Mutating a nanobody against a Desulfoluna PilZ domain-containing protein

Target, the PilZ domain-containing protein from Desulfoluna: MTTKDRDGTVAKRAYDRKLCFFTDVDYALSEGVYSDPIRDISVGGVFIESENGPPTGERVQMLFSDYSGVDLVKLSGDVVRRGGNGFAVRFMCENTTELNKLKSYINSL

Starting nanobody, numbered sequentially along the chain: QVQLQESGGGLVQAGGSLRLSCAASGSIEGVVLTTWYRQAPGKQREWVATMKLSGKTGYASSVEGRFTLSRDNAKNTVYLQMNSLKPEDTAVYYCNLDSFTDDYWGQGTQVTVSS

Backbone model:
């Protein structure tokens, strides 16, 4: 079996990632505000699905919500990579409170 | 200092309808979520509904199918249409706005549903 398991069969990545189904992120770029699907997320970053992603180096403000008002995460990051179906953002967690909220949000997915 | 003003509350008979509005008293750039909460006397505040700027919505199970969020982009105002009201819907309804960096709360509007 070659399928990787989230329970502890960790790949060679810097951070464990979660695949996301039907999860969106709201985000702001210099040109406007958008809402797009998340392909995967970790404590270090997110991959956002988009046909026309922003250039590398652009600052992104992000809001992650579960709609219940309990797990709401606001943080910023920088675009570090563009792919065919989207772009990757590296998070800039400013403090422990932000990091803990992010971990909780990811675990709830 | 930005303040939210809820409006549209009042007294209505069971089975009736009300439309609540949520608007800011000043400019609030970057608002991306509008959430309605309600609080009945002696009870904890309860989530009712949330609308994203994208237009996606979520509802508490107790109101789903009866309550509907909508937005007037020209007025930057979110509405909560409340249909088939029940005495159990009696509460103060609070509007909460979230931007990417801040959140704002209104003072609340009373909804009273008589049996």
């Amino acid at each position: 079996m070659t399928t990787k398991d989230r329970d502890g069969t960790v790949a060679k990545r810097a951070y464990d990632r979660k695949l996301c189904f039907f999860t969106d992120v709201d985000y702001a770029l210099s040109e406007g505000v958008y809402s797009d699907p998340i392909r995967d997320i970790s404590v270090g970053g997110v991959f956002i699905e988009s046909e026309n992603g922003p250039p590398t180096g652009e600052r992104v403000q992000m809001l992650f919500s579960d709609y219940s008002g309990v797990d709401l995460v606001k943080l910023s990051g920088d675009v570090v990579r563009r792919g065919g179906n989207g772009f990757a953002v590296r998070f800039m967690c400013e403090n422990t409170t932000e990091l803990n909220k992010l971990k909780s949000y990811i675990n709830s997915l | 200092q930005v303040q939210l003003q809820e409006s549209g509350g009042g007294l209505v008979q069971a089975g009736g309808s009300l439309r609540l509005s949520c608007a800011a008293s000043g400019s609030i750039e970057g608002v991306v979520l509008t959430t309605w909460y309600r609080q009945a006397p002696g009870k904890q505040r309860e989530w009712v509904a949330t609308m994203k700027l994208s237009g996606k919505t979520g509802y508490a199970s107790s109101v789903e199918g009866r309550f509907t969020l909508s937005r007037d982009n020209a007025k930057n105002t979110v509405y909560l249409q409340m249909n088939s009201l029940k005495p159990e819907d009696t509460a103060v309804y609070y509007c909460n706005l979230d931007s990417f960096t801040d959140d704002y709360w209104g003072q609340g509007t009373q909804v009273t549903v008589s049996s």

All structures and outcomes here come from computational predictions, and no affinity was measured.

1. The starting design served as the first template and received G58D+S99I. G58 in CDR2 had grazed target Y67, while S99 in CDR3 made a backbone hydrogen bond to target K74. The mutant was predicted to bind far less avidly than the template. No reliable complex emerged, so there were no contacts to interpret, and neither mutation could be singled out.

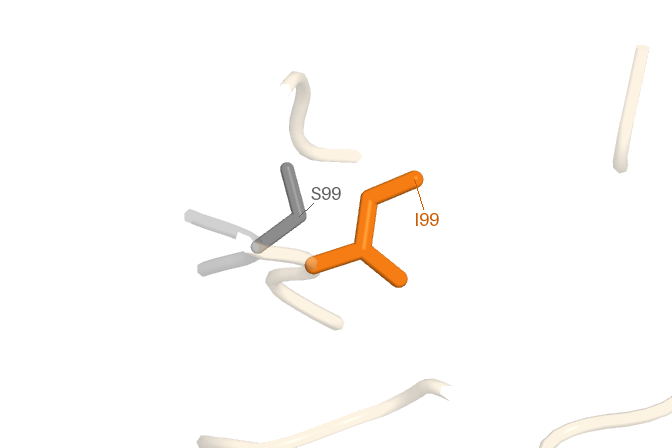
S99I, with no target residue near enough to draw; close-ups show old side chains in gray, new ones in orange and target residues in blue. These views use one predicted model apiece and draw its polar contacts as dashes; the text goes by what most predictions agree on, which may be fewer bonds.

2. Next came D98N in CDR3, where the aspartate had rested against target L72 and K74 and formed a salt bridge with the lysine. Predicted binding was stronger, and this mutant became the template. N98 still lay against K74, now with a hydrogen bond. A neutral amide probably costs less to bury beside the leucine and the lysine's aliphatic stem than a carboxylate does.

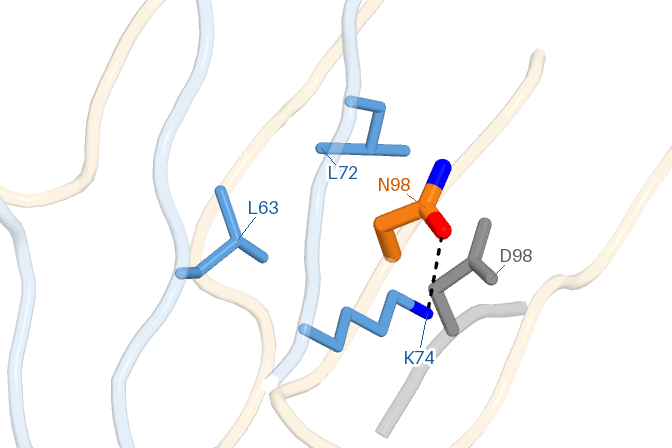
D98N with target L63, L72 and K74.

3. S99D+F100I altered the serine bonded to target K74 and its CDR3 neighbor, whose ring covered target D26, Y27, A28, V33, Q61, M62 and L63. In the model, this variant seemed to bind far less strongly than the template. I100 missed V33 and M62 and took up a backbone bond to K74, while binder D99 and D102 made none. A short, branched side chain may have filled this strand surface poorly and shifted the loop, though the mutations were not separated here.

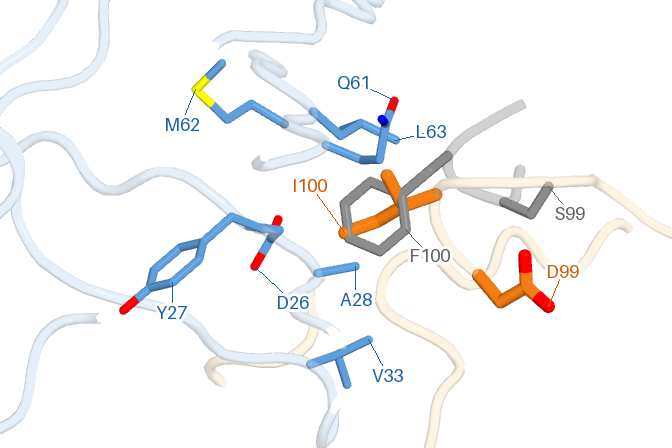
F100I and S99D with target D26, Y27, A28, V33, Q61, M62 and L63.

4. S54R+F100H changed the same phenylalanine along with a CDR2 serine that only brushed target S35. The expected binding was much weaker than the template's. R54 hydrogen-bonded to the S35 backbone and formed a salt bridge with target D36, but H100 packed only against target A28 and Q61. The smaller, more polar ring plausibly gave up more than the arginine added, although R54 could itself have been unfavorable.

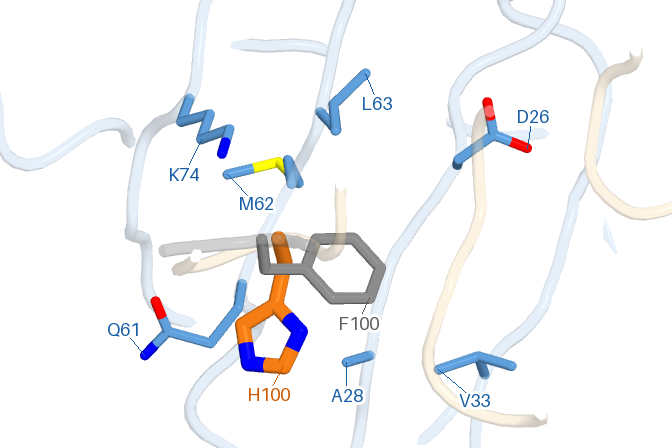
F100H with target D26, A28, V33, Q61, M62, L63 and K74.

5. K52R replaced a CDR2 lysine lying against target Y67. The mutant was computed to bind about as strongly as the template, which was retained. R52 kept that packing and added hydrogen bonds to Y67 and the backbone of target D24 and S65, plus a salt bridge to target D26. The cost of desolvating and ordering the arginine may have cancelled these gains.

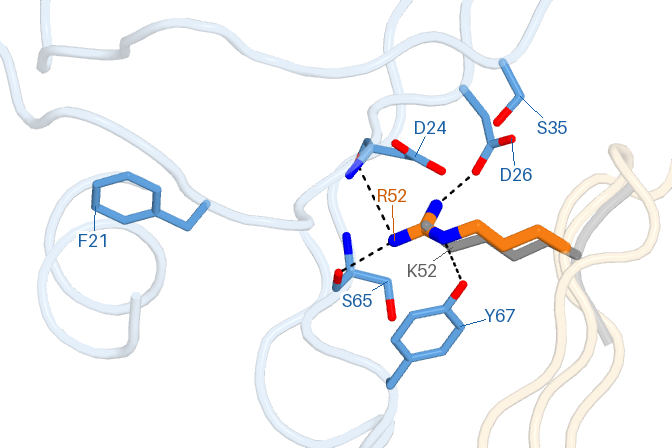
K52R with target F21, D24, D26, S35, S65 and Y67.

6. S99P+T101S involved the CDR3 backbone bond to target K74 and a threonine at the fringe of target Q61 and K74. The prediction suggested far weaker binding than the template's, with no dependable placement of the nanobody. Proline lacks an amide hydrogen and restricts the backbone, so it may have disrupted the pairing with K74, but T101S could also have contributed.

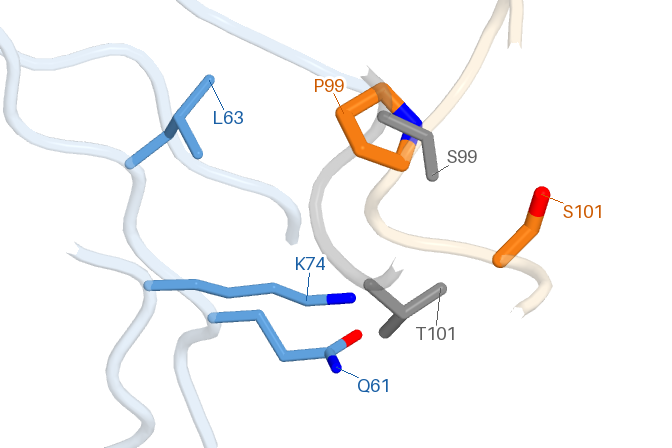
S99P and T101S with target Q61, L63 and K74.

7. S99D was then tried alone, again at the residue bonded to target K74. This mutant was expected to bind about as avidly as the template, which stayed in place. D99 preserved the bond, as a main-chain interaction would allow. That pointed to F100I, or its combination with D99, as the trouble in mutant 3.

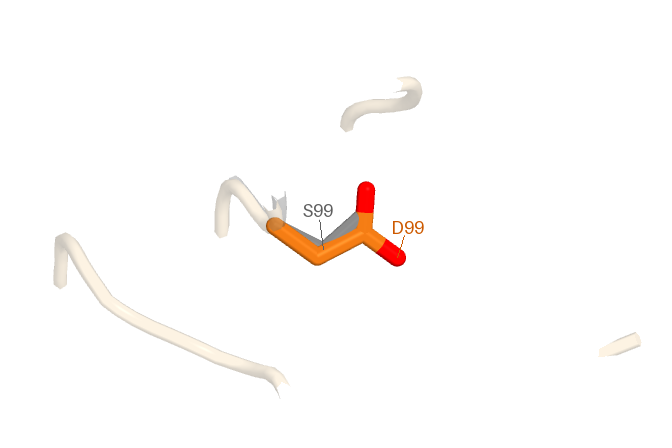
S99D, with no target residue near enough to draw.

8. F100M+D103G paired a change to the ring on the target's strands with one at a CDR3 aspartate just within reach of target K74. Modelled binding was weaker than the template's. M100 retained the phenylalanine's partners except target V33, and G103 remained peripheral. Flexible, hydrophobic methionine may have partly imitated the ring, though the glycine could account for some of the decline.

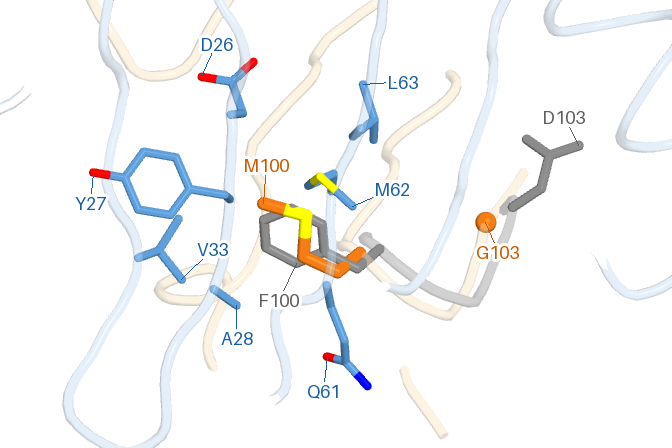
F100M and D103G with target D26, Y27, A28, V33, Q61, M62 and L63.

9. K52G+K56R replaced two CDR2 lysines, K52 against target Y67 and K56 in a salt bridge with target D24. This variant appeared to bind more strongly in the prediction and became the template. G52 hardly reached Y67, but R56 now packed on it, as did L33 from CDR1, and the salt bridge was gone. Removing K52 may have made room around the tyrosine, whose face suits a flat guanidinium group, but the mutations' separate contributions were unknown.

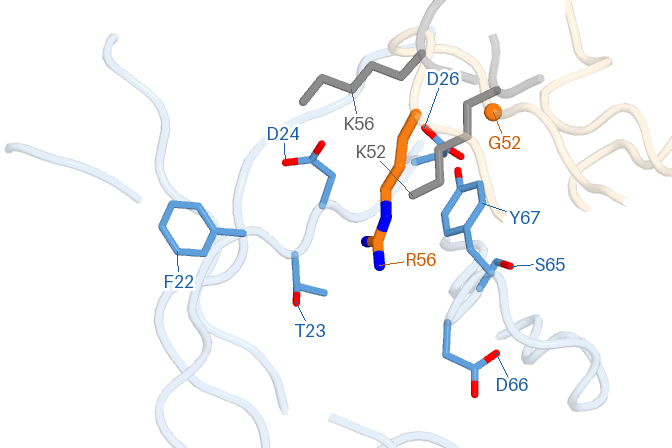
K56R and K52G with target F22, T23, D24, D26, S65, D66 and Y67.

10. V32A+F100P changed a CDR1 valine touching target D26 and L63 and the CDR3 ring that shared those partners. The mutant was predicted to bind far less avidly than the template, and no credible complex formed. Both mutations removed hydrophobic bulk from the same patch, and proline may also have distorted CDR3.

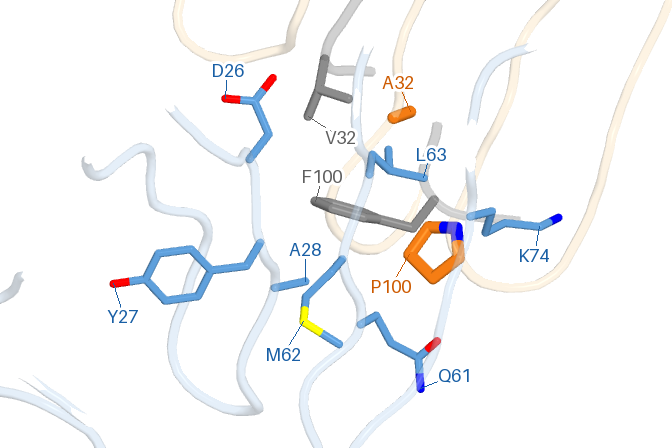
F100P and V32A with target D26, Y27, A28, Q61, M62, L63 and K74.

11. T50L was evaluated at a CDR2 threonine that sat against target Y67. Computed binding was much weaker than the template's. L50 still touched Y67, but binder L33 no longer did, and new contacts elsewhere, including a salt bridge from binder R56 to target D24, did not compensate. The larger side chain probably disturbed the fit around the tyrosine.

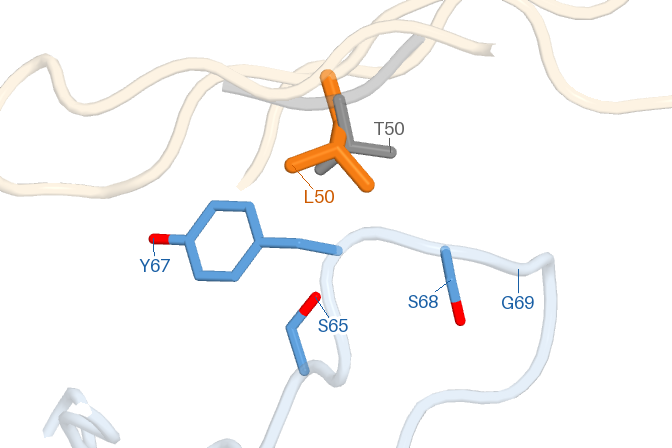
T50L with target S65, Y67, S68 and G69.

12. G52R put a long side chain where glycine had scarcely touched target Y67. The model suggested that this variant bound less strongly than the template. R52 bonded to the backbone of target D24 and S65 and paired with target D26, while binder R56 paired with D24. Binder L33 again lost Y67. Together with mutant 5, this implied that arginine's polar contacts offered no net gain here, and that leaving space served better beside R56.

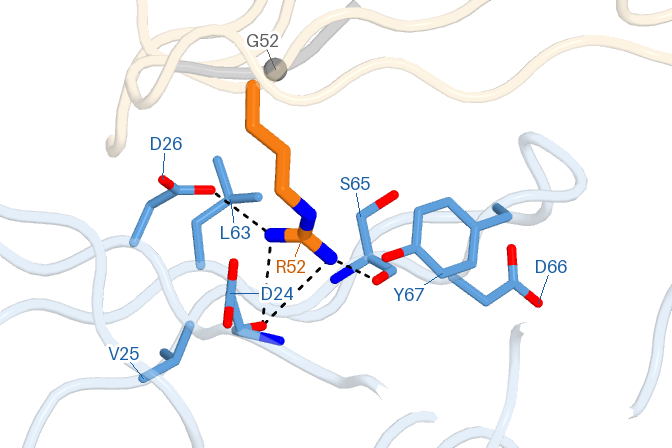
G52R with target D24, V25, D26, L63, S65, D66 and Y67.

13. S54G+F100Y altered a CDR2 serine on the margin of target D24 and S35, and the ring spanning the target's D26 and L63 strands. Binding was expected to be far less avid than the template's. G54 stayed marginal. Y100 kept target Q61 and L63 but moved toward K74, L75 and S76, leaving D26 through A28, and binder D102 lost its bond to K74. The hydroxyl may not have fitted the original site, though the glycine's effect was not isolated.

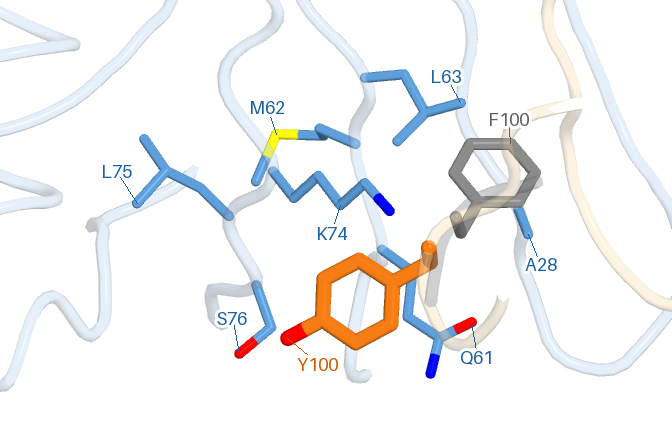
F100Y with target A28, Q61, M62, L63, K74, L75 and S76.

14. T50N revisited the threonine against target Y67. This binder was predicted to bind more weakly than the template. N50 kept the contact and binder R56 gained a hydrogen bond to the backbone of target F22, but binder L33 once more left Y67. With both leucine and asparagine faring worse, threonine's compact, branched shape seemed to matter more than polarity.

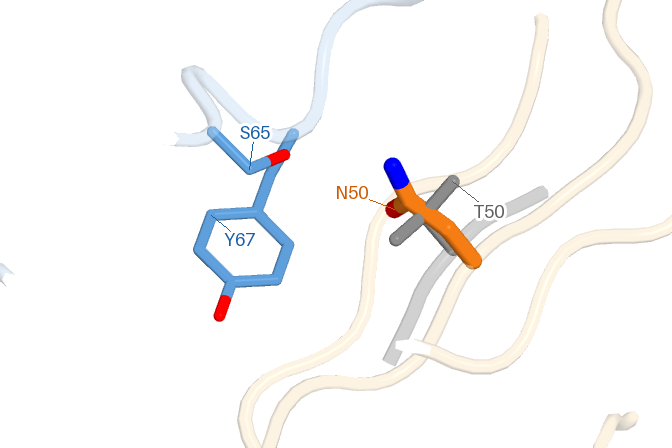
T50N with target S65 and Y67.

15. L53I+S99D combined a change to a CDR2 leucine that loosely skirted target D26, V33, Y34 and S35 with one at the serine bonded to target K74. The variant seemed, by prediction, to bind more strongly and became the template. I53 packed against D26 and S35, and D99 kept the backbone bond. Since S99D alone had been neutral on an earlier template, better seating of the isoleucine was the likelier cause.

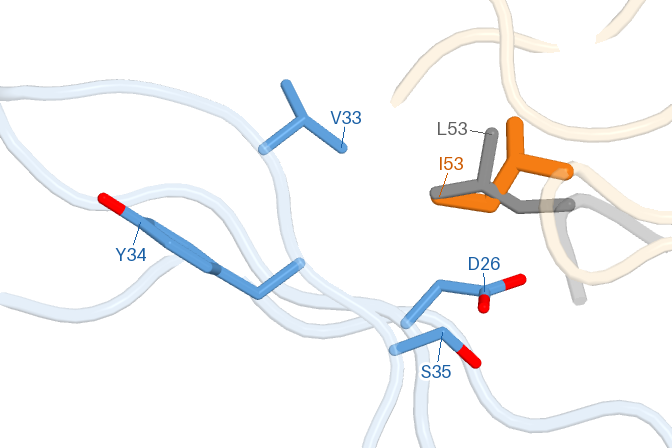
L53I with target D26, V33, Y34 and S35.

16. T57E+N98D changed a CDR2 threonine at the edge of target Y67 and the asparagine that touched target L72 and hydrogen-bonded to K74. The mutant was computed to bind far less avidly than the template. E57 remained peripheral, D98 regained the K74 salt bridge but lost L72, and binder I53 came away from target D26 and S35. This agreed with the preference for asparagine in mutant 2, although the extra charge at 57 may have contributed.

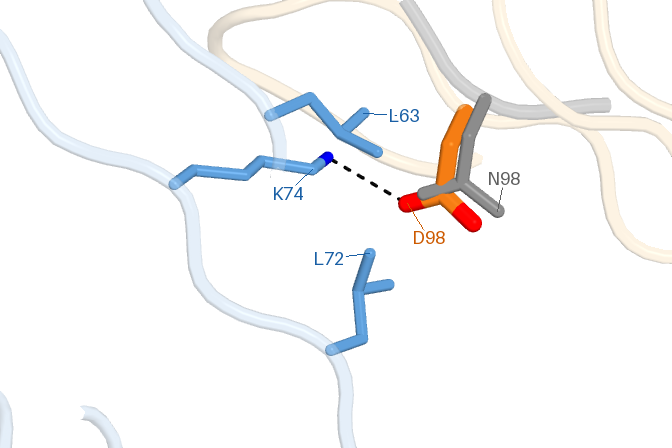
N98D with target L63, L72 and K74.

The best design was mutant 15, carrying K52G+L53I+K56R+D98N+S99D. It had a confidently modelled interface and was predicted to bind far more strongly than the starting nanobody.

Final sequence: QVQLQESGGGLVQAGGSLRLSCAASGSIEGVVLTTWYRQAPGKQREWVATMGISGRTGYASSVEGRFTLSRDNAKNTVYLQMNSLKPEDTAVYYCNLNDFTDDYWGQGTQVTVSS

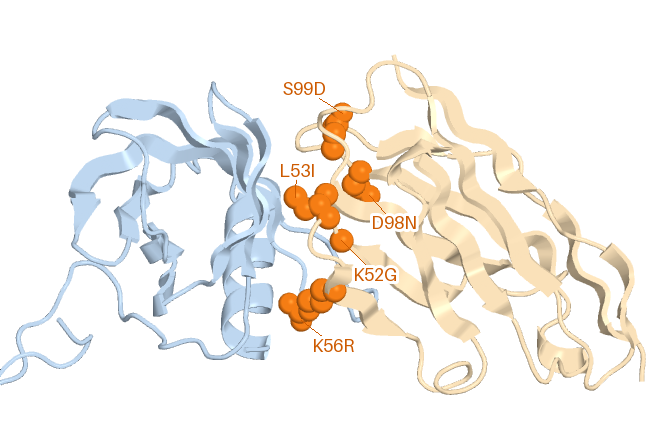
The final complex, with the target in pale blue, the binder in pale orange and side chains that differ from the start as orange spheres.

The predictions favored a binder that covered the target's strands and enclosed its Y67 loop. On the strands, binder F100 spanned target D26 to A28, V33 and Q61 to L63, supported by binder V32 and L33 on L63 and I53 on D26 and S35. Every mutant replacing F100 fared worse, though each carried a second mutation. At target K74, the models favored neutral asparagine at binder 98 and backbone bonds from 99 and 102. Serine or aspartate served at 99, whereas mutants containing isoleucine or proline there gave no reliable complex.

Around target Y67, the preferred binder residues were hydrophobic L33 and framework W47, compact T50, and glycine at 52 paired with arginine at 56. The predictions argued against enlarging 50 or 52, restoring the charge at 98, or trading close packing for extra salt bridges and hydrogen bonds.